# Side-chain substitutions in a nanobody designed against a TetR family regulator

The target was a TetR family transcriptional regulator from Pseudomonadota. The site was a mostly helical surface, with hydrophobic and aromatic side chains bordered by charged ones.

Target sequence: MNPTTLPPAPHKVRGRGRPPKDISEQQDIRHQLIQAGIIALTEKGFGASGLDDILRGAGVAKGSFYHYFENKEDFGIAVIRGYACYFDAKLARWLDDDTYPPVQRLRHFVEDAKTGIIRFDYTRGCLIGNLGQELAILPTSFHQELRAVLAGWECRVATCLTAAFDTPSPACGHICQRWAEFFWIGWEGAILRAHLERSVRPMSLFSEIFLEMVEAGCDLKG

Starting nanobody (VHH) sequence: EVQLVESGGGLVQPGGSLRLSCAASGRISRYPFMAWYRQAPGKGRELVAGIFADGYTDYADSVKGRFTISRDNAKNTLYLQMNSLRPEDTAVYYCAAKVPDDDFLFNFDPEKMDYWGQGTLVTVSS

Here is the predicted structure of the unmutated complex.
Amino acid sequence: MNPTTLPPAPHKVRGRGRPPKDISEQQDIRHQLIQAGIIALTEKGFGASGLDDILRGAGVAKGSFYHYFENKEDFGIAVIRGYACYFDAKLARWLDDDTYPPVQRLRHFVEDAKTGIIRFDYTRGCLIGNLGQELAILPTSFHQELRAVLAGWECRVATCLTAAFDTPSPACGHICQRWAEFFWIGWEGAILRAHLERSVRPMSLFSEIFLEMVEAGCDLKG
Amino acid sequence: EVQLVESGGGLVQPGGSLRLSCAASGRISRYPFMAWYRQAPGKGRELVAGIFADGYTDYADSVKGRFTISRDNAKNTLYLQMNSLRPEDTAVYYCAAKVPDDDFLFNFDPEKMDYWGQGTLVTVSS
């Protein structure tokens, strides 16, 4: 019988004299590195994040790093993509929940984000927004990657907002795309302000104004 | 809450094949990570194969080259194709999914998985 709570952790403990664990026995080293990179870039940024510091944080030898990544730029791209993949799933979790009206789905996303920033004591921002502030020092390859991530997030929000209309039209799609672009412009600014002020108040202020604008701009039946 | 329901287990001869399915009651696109685990009698639960939302896969050494994990977002189903089965593969197989969180956990620790199926028994016996 499986317990109704968390199953026991089948930790593979490295004992004295045992060979190092392989990737498939405990944790995927590649994704361990990506996680360490996400944390480092979210907290320190690209310019301040030294490869040696990231390796120490992940407990990974430099030789193992070069098994997976050619250099810091290649790693940075993988980190951006890993973050985007994880965050896209977070957006889908909230915005694809058809049991709630579309505007409420976006409100749920906002509330989850407030919980997250409080949980980390306002020390973590949006990795994409943070890297956007470093563009002058980033490799050119990062610019296109960052734009692609934001375009995908805009698409998620636009799709969600389009569902708020009873009879979708091409004009509805254009309006929702513009609203989605504005959402991310304002939301990134709200996150920045929340860190600076150590308060979720900027996130609440922006999101309530945004959602009121959306509701006023379409004939929502809900 | 999502419900995960495994199927496709059964009795098979060594060298045979089985395909396990894990049907989800909701969209699996919302999980950055899904995996198959197994538990043999008297042993702990161990990772068999994992798949990330970006398509990257990882396998336990004992199953590499014999098992293939895949997901079909349109059908909300996770699959495990098991070929060249051995008696050591006898276990209850569990489907699991991880919800996104701000920890960005990319590991296969079963304590970090958020949803579990009830399991399907695979017996490999001559």

Residues are numbered sequentially along each chain, without an antibody numbering scheme. At the start, the binder's CDR3 placed Phe104 and Phe106 against target Ile38 and Tyr86, while CDR1 lay along the helix carrying target Ala89 and Arg93. All structures and binding effects described here were computed, and none has been checked by experiment. Each mutant was built on the best design so far, called the baseline, and compared with it.

1. R30G removed a CDR1 arginine side chain that rested against target Ala92 and Arg93. By the model, the mutant was more likely to bind, and it became the baseline. Gly30 only grazed target Ala89 and Ala92, and the binder shifted on the site. Taking a positive charge away from Arg93 may have relieved repulsion, or glycine's flexibility may have let the loop settle more comfortably.

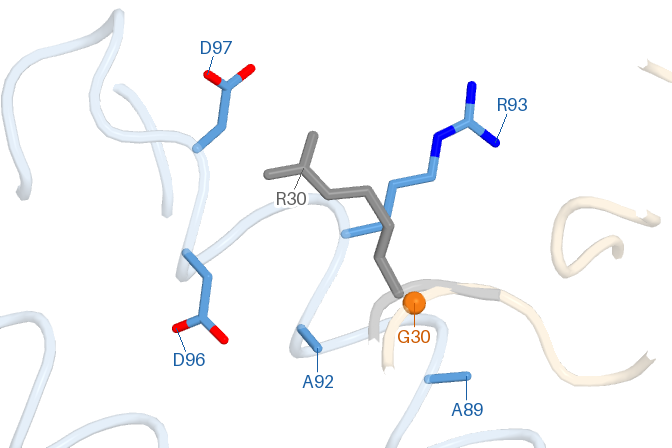
R30G is shown with the old side chain in gray, the new residue in orange, and target residues including Ala89, Ala92 and Arg93 in blue. The close-ups each come from a single predicted structure, whose polar contacts are dashed; the text goes by what most predictions agree on, which may be fewer bonds.

2. P32L replaced a CDR1 proline that touched target Tyr86 and Ala89. The model rated binding more likely, so the substitution was kept. Leu32 lay against target Cys85 and Tyr86. As the binder moved, its Ser29 and Tyr56 gained hydrogen bonds to target Asp96 and Gln27, respectively, and its Phe104 reached target Ile39. Binder Tyr56 left target Arg30, and binder Asp101 lost its hydrogen bond to target Tyr86. Leucine's longer nonpolar side chain probably suited this patch, though the wider rearrangement may also have contributed.

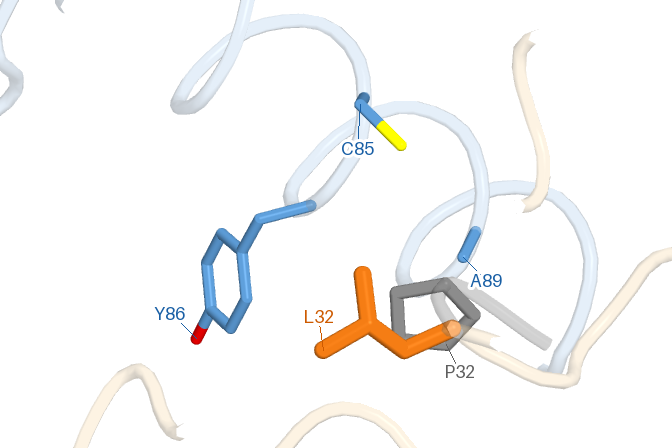
P32L is shown with target Cys85, Tyr86 and Ala89.

3. F104Y added a hydroxyl to a CDR3 ring nestled among target Ile38, Ile39, Tyr83, Tyr86 and Arg124. The predicted chance of binding was about the same, and the baseline stood. In a shifted pose, Tyr104 kept the isoleucines and Tyr86 but lost Tyr83 and Arg124. The hydroxyl appeared to add nothing in this largely hydrophobic spot.

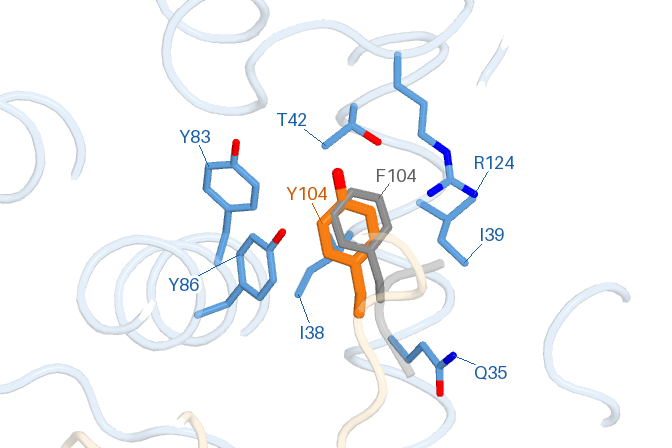
F104Y is shown among target residues including Ile38, Ile39, Tyr83, Tyr86 and Arg124.

4. D109Y changed a CDR3 aspartate that only brushed target Pro19. The model found this mutant about as likely to bind as the baseline, and it was set aside. Tyr109 made just a glancing contact with target Ile23, so the ring seemed to find little to pack against. The binder also moved, losing the hydrogen bonds from its Tyr56 to target Gln27 and from its Phe106 to target His31, the latter a backbone bond.

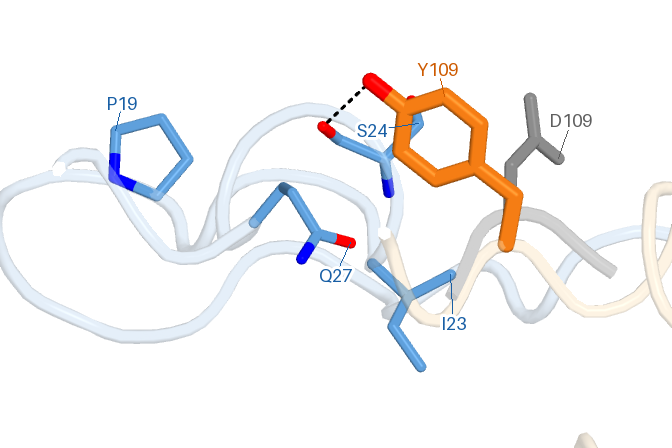
D109Y is shown with target Pro19, Ile23, Ser24 and Gln27.

5. Y31F and Y56D came together. In CDR1, Tyr31 had lightly touched target Ala89, and in CDR2, Tyr56 had hydrogen-bonded to target Gln27. The double mutant was more likely to bind in the model, and both substitutions were carried forward. Phe31 still only skimmed Ala89, Asp56 had no lasting target contact, and binder Phe106 left target Gln35 as the pose changed. These contacts did not explain the gain, and neither substitution could be credited alone.

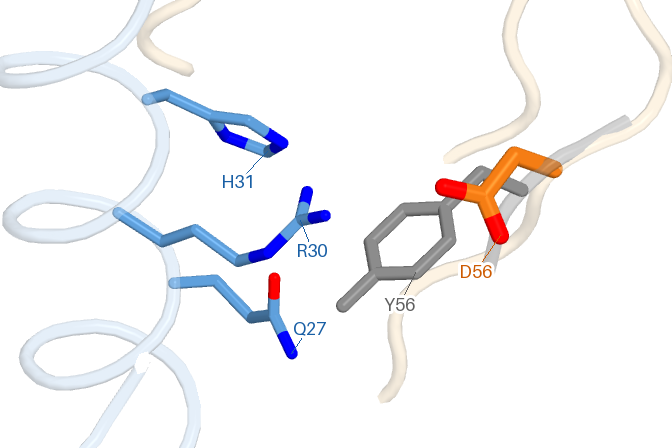
Y56D is shown with target Gln27, Arg30 and His31.

6. K112N replaced a CDR3 lysine that had no consistent contact with the target. Binding was predicted to be no more or less likely, so lysine stayed. The pose shifted, but Asn112 also found no partner, suggesting that this charge mattered little to the interface.

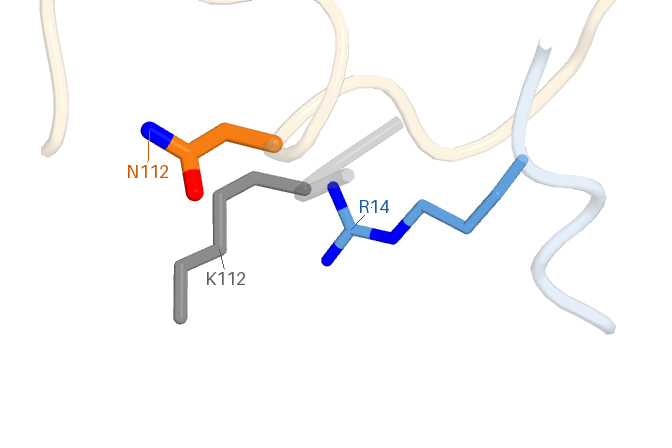
K112N is shown with target Arg14.

7. D58N neutralized a CDR2 aspartate that leaned on target Gln27. The modeled likelihood of binding held level, and the baseline was unchanged. Asn58 kept that contact and added a hydrogen bond to Gln27. With the binder repositioned, its framework Trp116 met target Leu6, while its Phe106 lost the backbone hydrogen bond to target His31. The gains and the loss may have canceled.

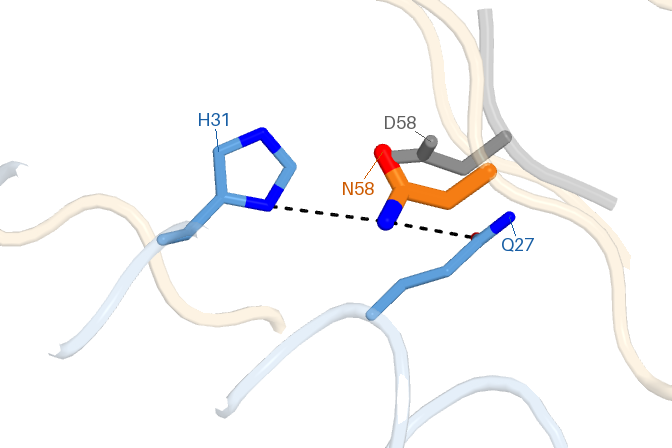
D58N is shown with target Gln27 and His31.

8. F52Y altered the CDR2 ring that sat against target His31. By the model, this mutant was about equally likely to bind, and it was not kept. In an adjusted pose, Tyr52 both packed against His31 and hydrogen-bonded to it. Polar groups give up bonds to water when they pair, which may be why the new bond brought no clear benefit.

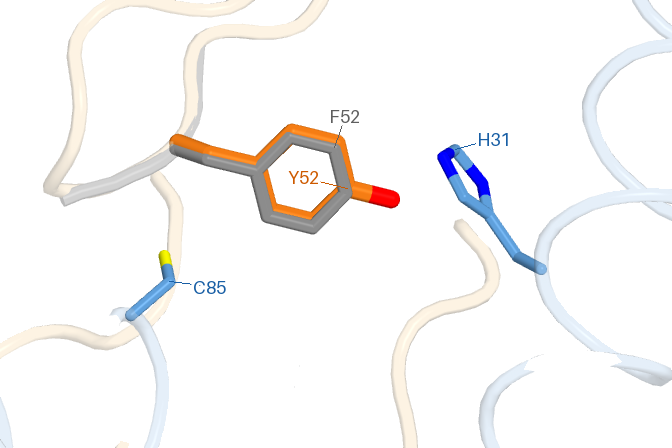
F52Y is shown with target His31 and Cys85.

9. S29T added a methyl group to the CDR1 serine that hydrogen-bonded to target Asp96. The computed prospects of binding were essentially unchanged, and serine remained. Thr29 made the same bond despite a shift in pose, so either small hydroxyl side chain seemed adequate.

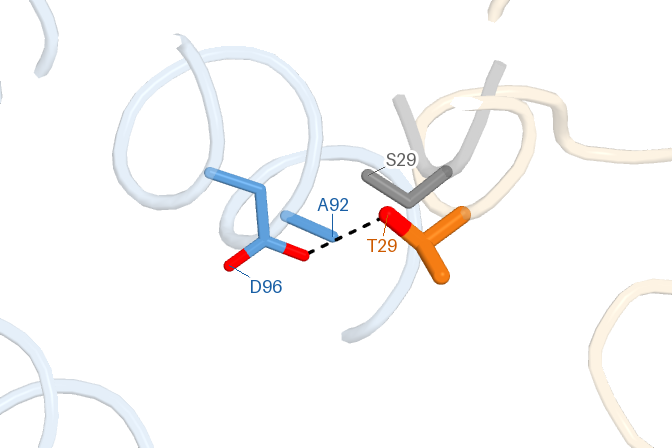
S29T is shown with target Ala92 and Asp96.

10. D58Q put a longer, neutral side chain in place of the CDR2 aspartate touching target Gln27. The model judged binding about as likely as before, leaving the baseline in place. The binder shifted, and Gln58 stayed against Gln27 while hydrogen-bonding to target His31. Since aspartate, asparagine and glutamine fared alike, neither charge nor an added hydrogen bond appeared decisive here.

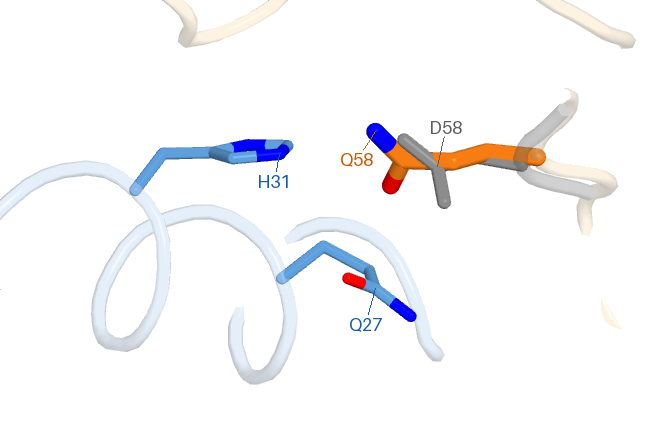
D58Q is shown with target Gln27 and His31.

11. L105T exchanged a CDR3 leucine, in marginal contact with target Gln35, for a smaller, polar residue. This mutant was more likely to bind, according to the model, and became the baseline. Thr105 also only grazed Gln35. Elsewhere, binder Phe52 gained contact with target Cys85, and binder Asp102 lost its salt bridge to target Lys90. Threonine may have suited a position with so little to pack against, but the contacts gave no clear explanation.

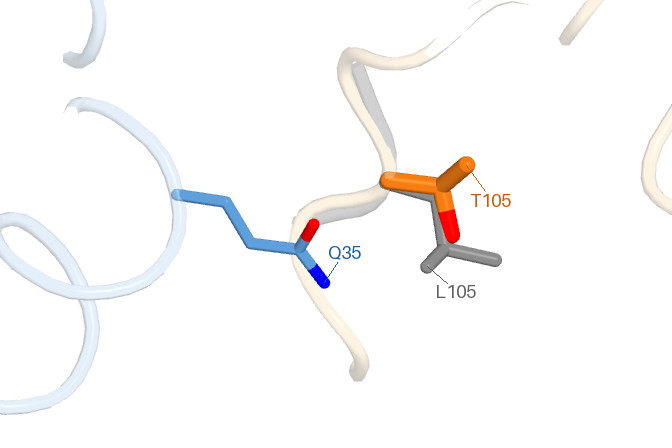
L105T is shown with target Gln35.

12. E111K reversed the charge of a CDR3 glutamate that had no stable partner on the target. The predicted likelihood of binding stayed about level, and glutamate was retained. Lys111 only brushed target His11, probably too lightly for the reversal to matter.

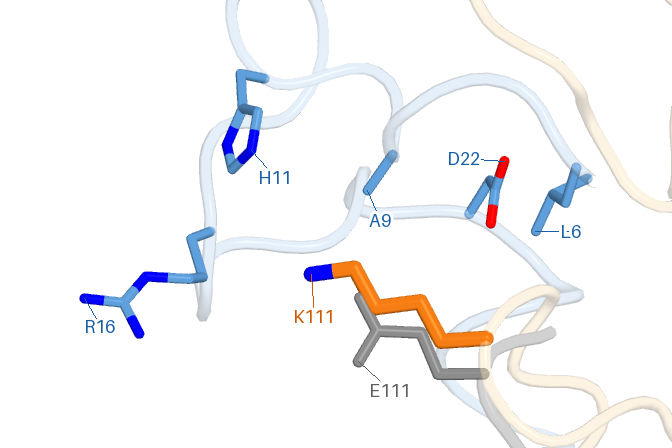
E111K is shown with target residues including His11, Arg16 and Asp22.

13. F104Y was made again, now on a baseline whose Phe104 touched target Ile38, Ile39, Tyr86 and Arg124. Once more the model found binding about equally likely, and phenylalanine stayed. Tyr104 kept all of those contacts except Arg124. In both backgrounds, the shared aromatic ring seemed to do the work.

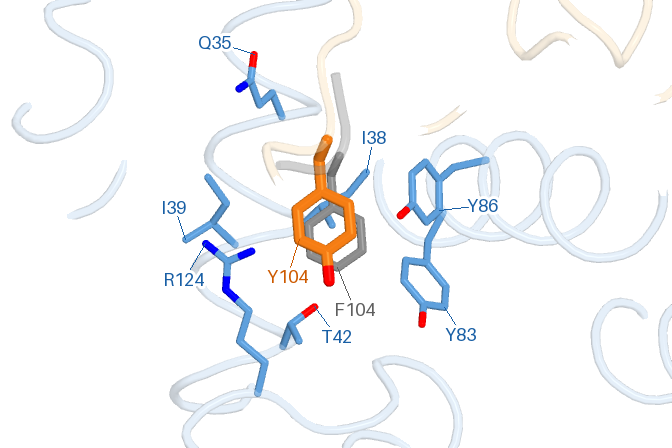
F104Y is shown with target residues including Ile38, Ile39, Tyr86 and Arg124.

14. D102F replaced a CDR3 aspartate that lay against target Arg119 and Phe120, with a salt bridge to Arg119 and a backbone hydrogen bond to target Arg124. The mutant was about as likely to bind, by the model, and was not adopted. Phe102 lost the salt bridge, kept the other contacts and spread onto target Asp112, Thr115 and Gly116. As the pose changed, binder Phe104 reached target Thr42, and binder Phe108 gained a backbone hydrogen bond to target Asp28. Broader packing may have just offset the lost charge pair.

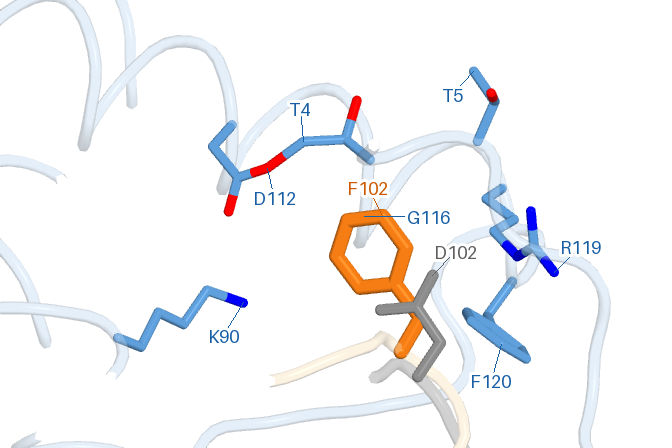
D102F is shown with target residues including Asp112, Gly116, Arg119 and Phe120.

The best design was mutant 11, carrying R30G, Y31F, P32L, Y56D and L105T. By the model, it was far more likely to bind than the starting nanobody, and its interface was predicted with confidence.

Final sequence: EVQLVESGGGLVQPGGSLRLSCAASGRISGFLFMAWYRQAPGKGRELVAGIFADGDTDYADSVKGRFTISRDNAKNTLYLQMNSLRPEDTAVYYCAAKVPDDDFTFNFDPEKMDYWGQGTLVTVSS

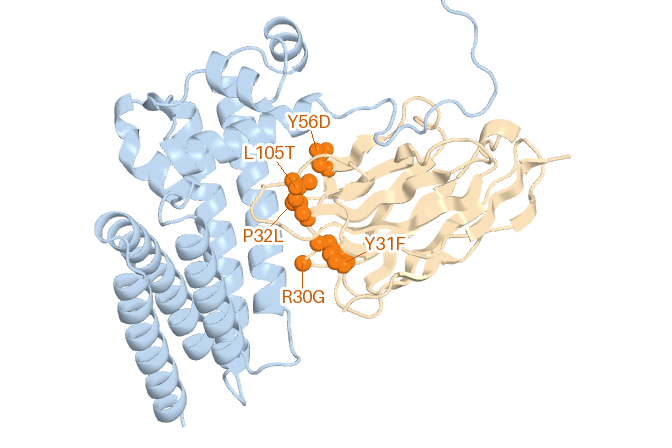
The final complex is shown with the target in pale blue, the binder in pale orange, and side chains that differ from the start as orange spheres.

The predictions favored a nonpolar core around target Tyr86. The binder's aromatic Phe104 and Phe106 covered that residue and target Ile38, with tyrosine tolerated at binder position 104. Binder Pro100 and Leu32 also met Tyr86, and leucine was preferred to proline at 32. Another aromatic ring, binder Phe52, spanned target His31 and Cys85.

Polar contacts ringed this core. Binder Arg27 and Asp102 formed salt bridges with target Asp98 and Arg119, respectively, although phenylalanine served about as well at 102. A small hydroxyl side chain at binder position 29 paired with target Asp96, and binder Asp101 and Asp103 made backbone hydrogen bonds to target Tyr86 and Gln35.

At the binder's edges, the predictions favored glycine at 30, threonine at 105, and Phe31 together with Asp56. They argued against arginine at 30, beside target Arg93, and against a loosely packed leucine at 105. They also gave no reason to pursue extra hydrogen bonds at binder positions 52 and 58, or charge changes at 109, 111 and 112, where the side chains hardly reached the target.